A minibinder against the N-terminal domain of an ATP synthase delta/epsilon subunit

The starting design is an 80-residue minibinder set against a face of its target built mostly of strands. The target is the N-terminal domain of an ATP synthase F1 delta/epsilon subunit from the candidate phyla of bacteria.

Target sequence: MAEQPRFKVKVFSPYQTFYKGTALSLSAQNATGPFDVLFNHGNFFTLISPGIVRVDTGYDTVEIEVTRGIMRVADNNVTLFANV

Starting design: MKKEELLKILREIKEKYTNPEKKGKYKVKIKAGVDKDGYAFLETPNEPPMYIDKSQVEPFLEFVKDLLSDGVNIEIVEKD

Predicted complex (target, then binder):
């Protein structure tokens, strides 16, 4: 069985980096509601609404509760700059 | 880092990394800048600024470069 493809994720705040690695999926929320990011997601920029951002690393799930943030998705890279 | 040095870096980043072929792709206007005490910040509409600790300035600058390259509208501002 082929392995699921991975993309790079970085989640940081003004004070620290919470995660830097790869992921199978990421879930988050914006003004239109919840959304998911998988491998080969199209280019995407959004403001992040309050809630939990979940990163499924394939080994564990990283959960970051954010009050606001900015997410960039491009070229199989996700960067989230957030306040917690 | 001194306010003037960081502000110069931000302005150079905006000039070098702004992608004119993607101008207007996103309507959101973001402000990035430096306050009177030399702290970098990023401000999204209708929200207070997020001030950047010294340890995060480098990843913050890389993020600004990436946003500009994607066509995000960023205004460089100075707070006195």
């Amino acid at each position: 069985m082929a392995e699921q493809p991975r993309f790079k994720v970085k989640v940081f705040s003004p004070y620290q980096t919470f995660y830097k690695g790869t992921a199978l999926s990421l879930s988050a929320q914006n003004a239109t509601g919840p959304f998911d990011v998988l491998f080969n997601h199209g280019n995407f920029f959004t403001l992040i609404s309050p809630g939990i951002v979940r990163v499924d690393t394939g080994y564990d799930t990283v959960e970051i509760e954010v009050t606001r943030g900015i997410m960039r998705v491009a070229d199989n890279n996700v960067t989230l700059f957030a306040n917690v | 880092m001194k306010k003037e040095e960081l502000l110069k870096i931000l302005r150079e980043i905006k000039e070098k990394y702004t992608n004119p072929e993607k101008k207007g792709k996103y309507k959101v206007k973001i402000k990035a800048g430096v306050d009177k005490d030399g702290y970098a910040f990023l401000e999204t509409p209708n929200e207070p600024p997020m001030y950047i600790d010294k340890s995060q300035v480098e990843p913050f600058l890389e993020f600004v470069k990436d946003l500009l390259s994607d066509g995000v509208n960023i205004e460089i501002v100075e707070k006195d």

The structures and binding effects described here are a prediction model's estimates, presumably reasonable ones, and none has been measured.

The binder's second helix lies across the target's strands, placing F63 on the target's F12, I70, T79 and F81, and D66 and D70 beside the target's R72. Binder Q56 and D53 hydrogen-bond to the backbone around the target's P14–Y15 loop. From the binder's strands, L42, M50 and I52 touch target F81, while loop residues T44, E47 and P48 meet target R68. Binder Y26, V28, I30, L67 and V72 surround target F45. Every edit is made to the binder, and each mutant is compared with the working design, the best one so far.

The first mutant carries P59->D and V72->I, and according to the structural model it increases binding. In the second helix, D59 keeps the proline's contact with target F12 and adds a salt bridge to target K10. In a binder loop, I72 rests on target F45 as valine did, with one more carbon. Either the charge pair or the fuller packing could be responsible. Both edits enter the working design.

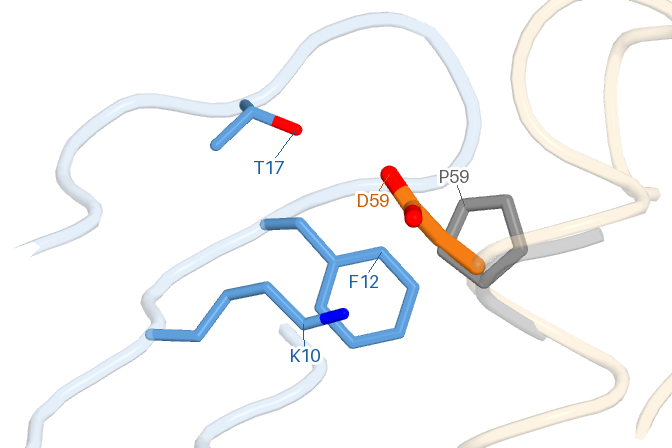
P59->D beside target K10, F12 and T17, with the old side chain gray, the new one orange and the target's residues blue. Here and below, any dashes link polar atoms that lie close in one sampled model; the description keeps to bonds found in a majority of the models.

M50->E with Q56->N hurts predicted binding severely. On the binder's third strand, E50 gains a salt bridge to target R68 and a hydrogen bond to target N83, but loses methionine's contact with target I70 and puts a charge against target F81. Binder T44 also loses its bond to R68. The shorter N56 still bonds to the backbone of target S13 but no longer reaches Y15 or Q16. The new polar contacts apparently cannot repay these losses, and the mutant is dropped.

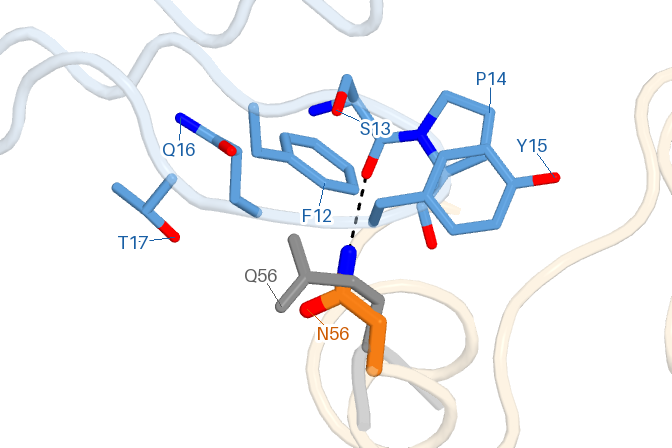
Q56->N among target F12, S13, P14, Y15, Q16 and T17.

The computed call for F63->Y with D70->N is a large loss. The model cannot place this binder with confidence, so only the old contacts offer clues. Binder F63 sits in a largely nonpolar patch where a hydroxyl may be hard to accommodate, and a neutral amide cannot replace the salt bridge from binder D70 to target R72. Neither edit is kept.

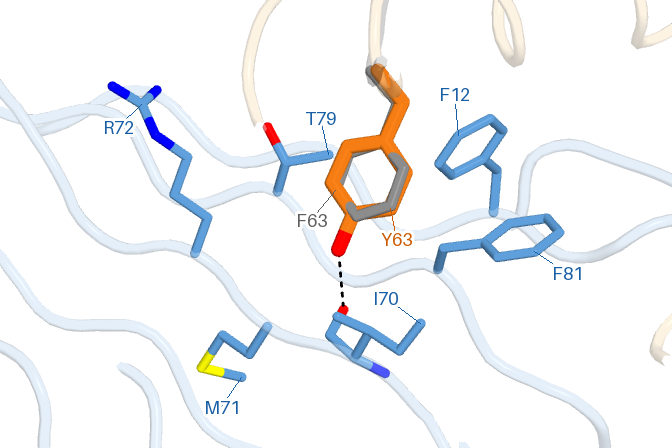
F63->Y with target F12, I70, M71, R72, T79 and F81.

According to the model, K25->R with Y26->Q decreases binding. In the working design, the loop residue Y26 lies against target F44 and F45 and bonds to the F44 backbone. The mutant docks differently, with R25 and Q26 only grazing the target's P14–Y15 loop. Losing the aromatic ring may loosen the hold near F45, though the changed pose makes this uncertain. The working design stands.

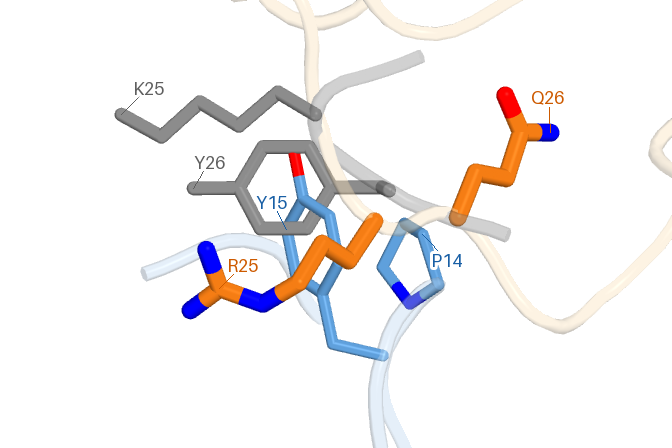
Y26->Q and K25->R near target P14 and Y15, with the old binder laid onto the new pose.

Binding is evaluated for I52->F with F63->T, and the prediction is much weaker. No reliable pose emerges. Binder I52, on the third strand, and F63 both normally touch target F81. A ring at 52 may crowd that spot, while the small, polar threonine probably leaves much of the patch under F63 uncovered. Both edits are discarded.

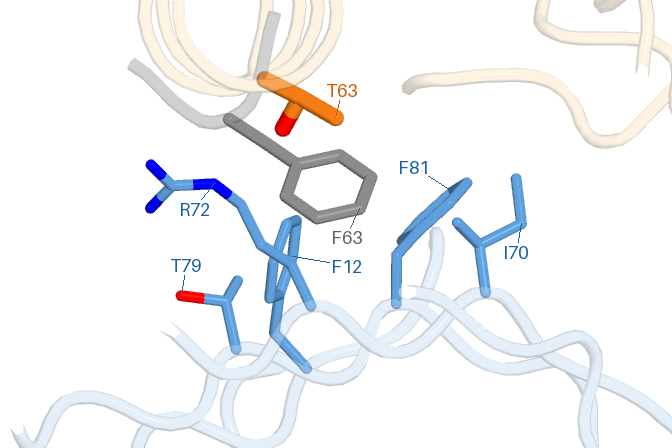
F63->T with target F12, I70, R72, T79 and F81.

For L42->F alone, the predicted call is a loss. On the binder's second strand, phenylalanine touches target I70 and F81 just as leucine does, but the binder's F63 loses contact with target R72. The larger ring may disturb packing that is already snug, and leucine stays.

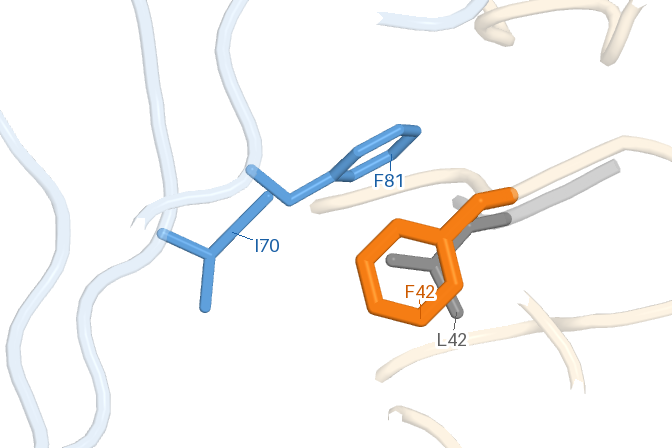
L42->F against target I70 and F81.

The model has L68->A with I72->V decreasing binding. Binder position 68, in the second helix, makes no steady target contact with either side chain, and V72 still touches target F45. Elsewhere, the bond from binder T44 to target R68 and the contact of F63 with target R72 disappear. Trimming two hydrophobic side chains may weaken the binder's own packing, but their shares cannot be separated. The mutant is set aside.

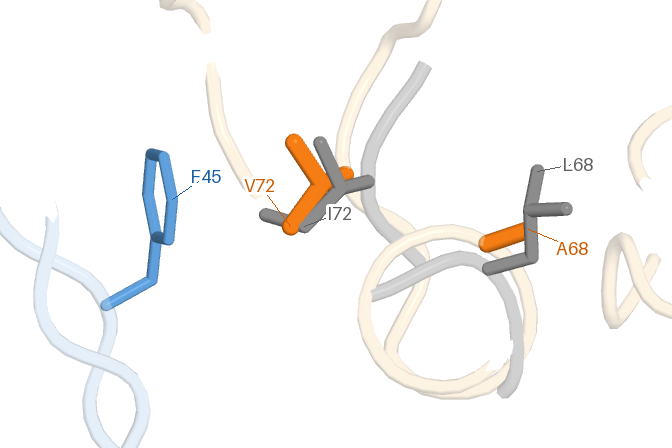
I72->V and L68->A, with target F45.

E47->V with D53->A, both in binder loops, hurts binding in the prediction. V47 still touches target R68 but cannot form glutamate's salt bridge, and T44's hydrogen bond to that arginine goes too. A53 retains both the backbone bond to target P14 and the contact with Y15. The visible damage is thus at R68, although the alanine may contribute. Neither edit is carried forward.

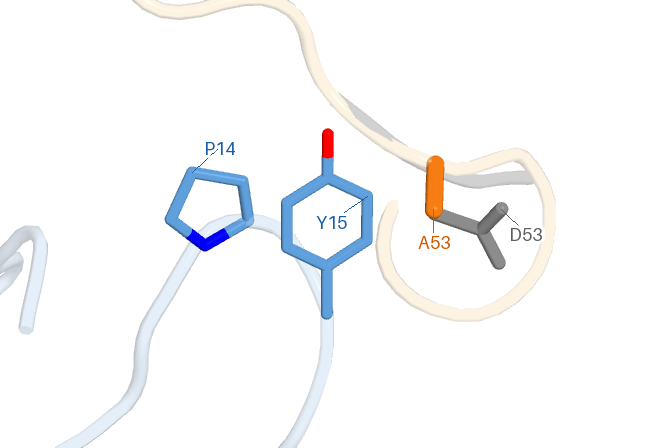
D53->A beside target P14 and Y15.

The computed call for Q56->E is a large loss. Glutamate has nearly the shape of glutamine and still lies against target P14, Y15 and Q16, yet the hydrogen bonds to the backbone of target S13 and Q16 vanish. An amide can donate hydrogen bonds to backbone carbonyls, whereas a carboxylate cannot and is repelled by them. As the only edit here, it strongly suggests that this site needs a donor. Glutamine is retained.

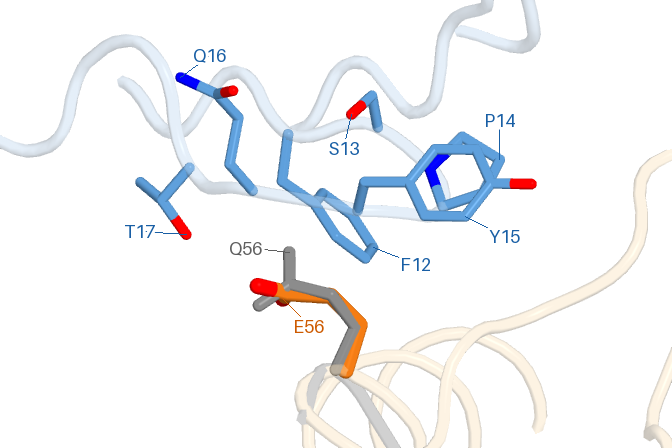
Q56->E among target F12, S13, P14, Y15, Q16 and T17.

According to the model, Q56->N with V57->N sharply decreases binding. N56 bonds to the backbone of target S13 and P14, but loses the bond to Q16 and glutamine's packing along the loop. Its helix neighbor at 57 has no steady target contact before or after. Asparagine again has a partner edit, but both mutants containing it suggest that the donor also needs glutamine's reach. The working design is unchanged.

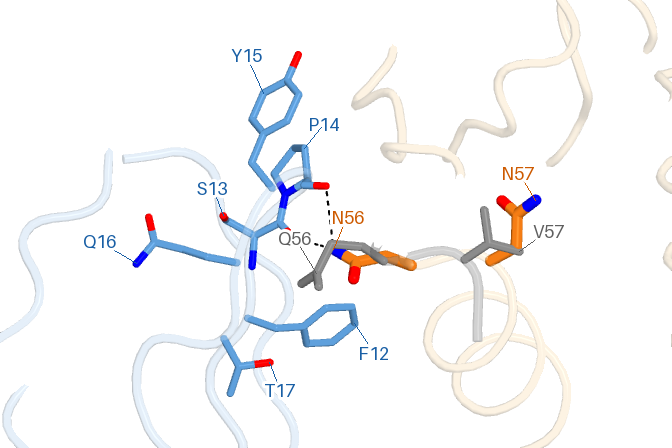
Q56->N and V57->N, with target F12 through T17.

Evaluated together, V57->L and I74->V help predicted binding. Neither position, one in the binder's second helix and the other on its fourth strand, touches the target steadily before or after, so the contacts do not explain the gain. Better packing within the binder is one possibility. Both edits join the working design.

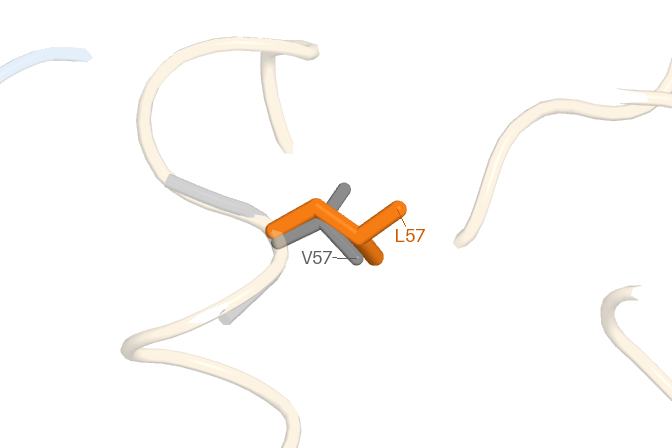
V57->L, with no target residue close enough to be drawn.

The predicted call for V28->N with D66->E is essentially no change. N28 stays against target F45, as valine did from the same loop. The longer E66 preserves the salt bridge to target R72 and adds a hydrogen bond to target T79. Both edits may be harmless, or a gain from one may offset a loss from the other. They are not adopted.

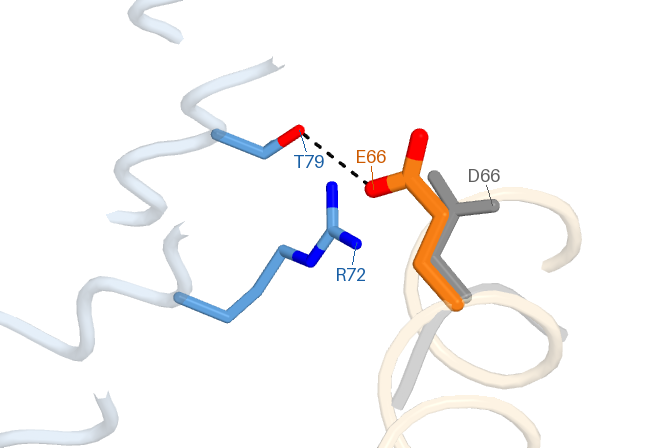
D66->E beside target R72 and T79.

In the structural model, V28->Y with I72->Y greatly decreases binding. Both tyrosines touch target F45, and Y28 also reaches target L47, but the binder's Y26 loses its place on F45. Two bulky rings probably overfill a space that suits smaller side chains. The mutant is dropped.

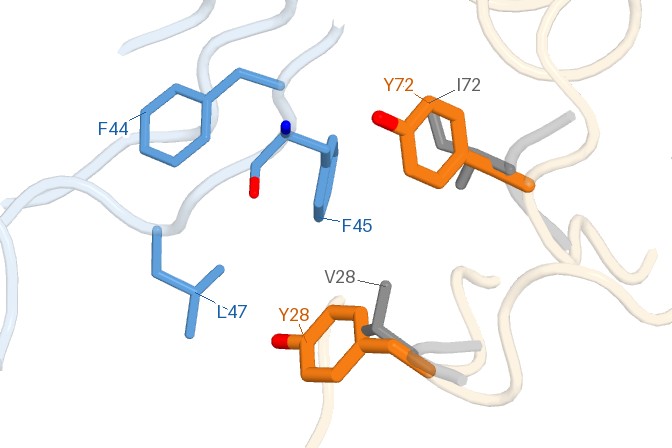
V28->Y and I72->Y with target F44, F45 and L47.

E47->D neither helps nor hurts predicted binding appreciably. The shorter acid still lies against target R68 and forms the salt bridge. Taken with the valine mutant, this suggests that charge matters more than length at this loop position. The working design keeps glutamate.

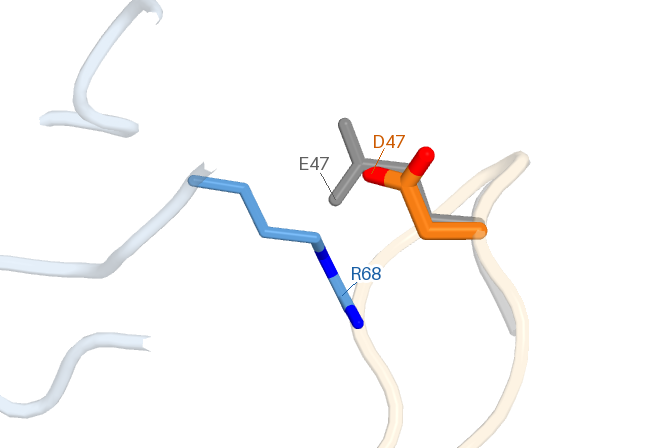
E47->D beside target R68.

The computed call for N46->D with M50->L is a large loss. Binder loop position 46 has no steady target contact in either form, and L50 touches target R68, F81 and N83 as methionine does, so the contacts leave the drop unexplained. Branched leucine may fit less well than flexible methionine, or the new charge may unsettle the loop. Neither edit is kept.

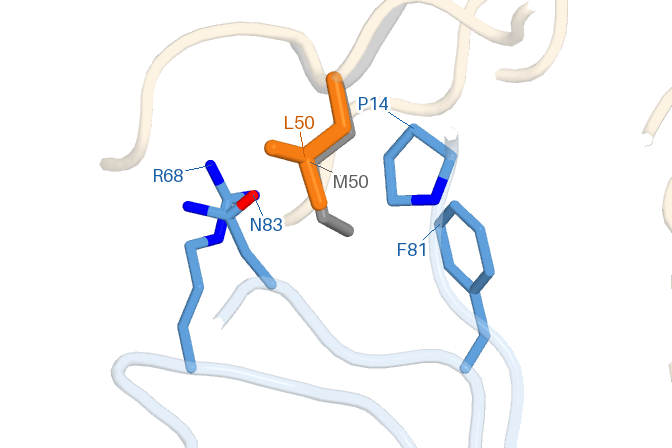
M50->L with target P14, R68, F81 and N83.

According to the model, L42->I increases binding. Isoleucine touches the same target I70 and F81, and the binder's M50 now reaches I70, a contact that comes and goes in earlier models. A side chain branched near the backbone suits a strand, and it may settle this cluster without the bulk of phenylalanine. The edit is kept.

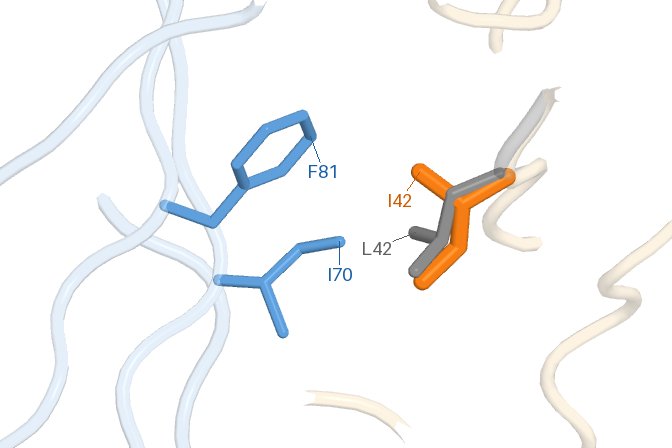
L42->I against target I70 and F81.

This mutant is the best design overall, differing from the start by L42->I, V57->L, P59->D, V72->I and I74->V. Its interface is modelled with confidence, and its predicted binding is far better than that of the starting design.

Final design: MKKEELLKILREIKEKYTNPEKKGKYKVKIKAGVDKDGYAFIETPNEPPMYIDKSQLEDFLEFVKDLLSDGINVEIVEKD

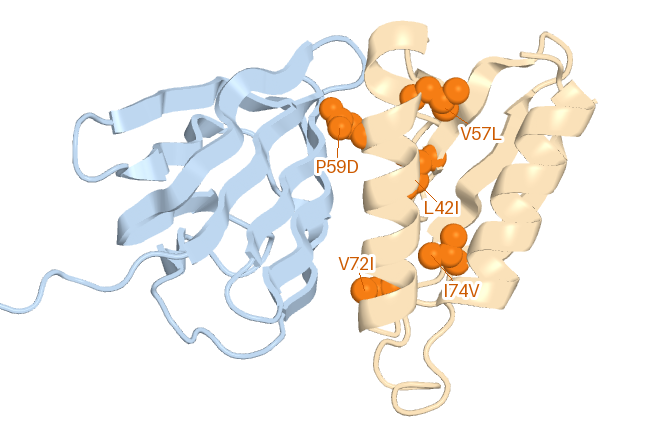
The whole final complex, with the target pale blue, the binder pale orange and the side chains that differ from the start as orange spheres.

The predictions favor a binder that covers the target's F12, I70 and F81 with closely fitted nonpolar side chains. Isoleucine at binder position 42 is preferred to leucine, and leucine to phenylalanine. F63, M50 and I52 are best preserved, though they were only ever replaced alongside other edits. At the target's P14–Y15 loop, the clearest preference is for glutamine at binder position 56, long enough to reach the backbone and able to donate hydrogen bonds to it. Around target F45, the favored arrangement is Y26 with compact neighbors at 28 and 72.

Around this center, the favored designs pair acids with the target's basic residues: binder 59 with K10, binder 47 with R68, and binder 66 and 70 with R72. Either acid serves at 47, and apparently at 66. The predictions argue against a carboxylate or a shortened amide at 56, a charge at 50, a hydroxyl at 63, added rings near target F81 or F45, and the removal of those acids. Binder positions away from the target, such as 57 and 74, also deserve attention, since editing that pair improves predicted binding without either touching the target steadily.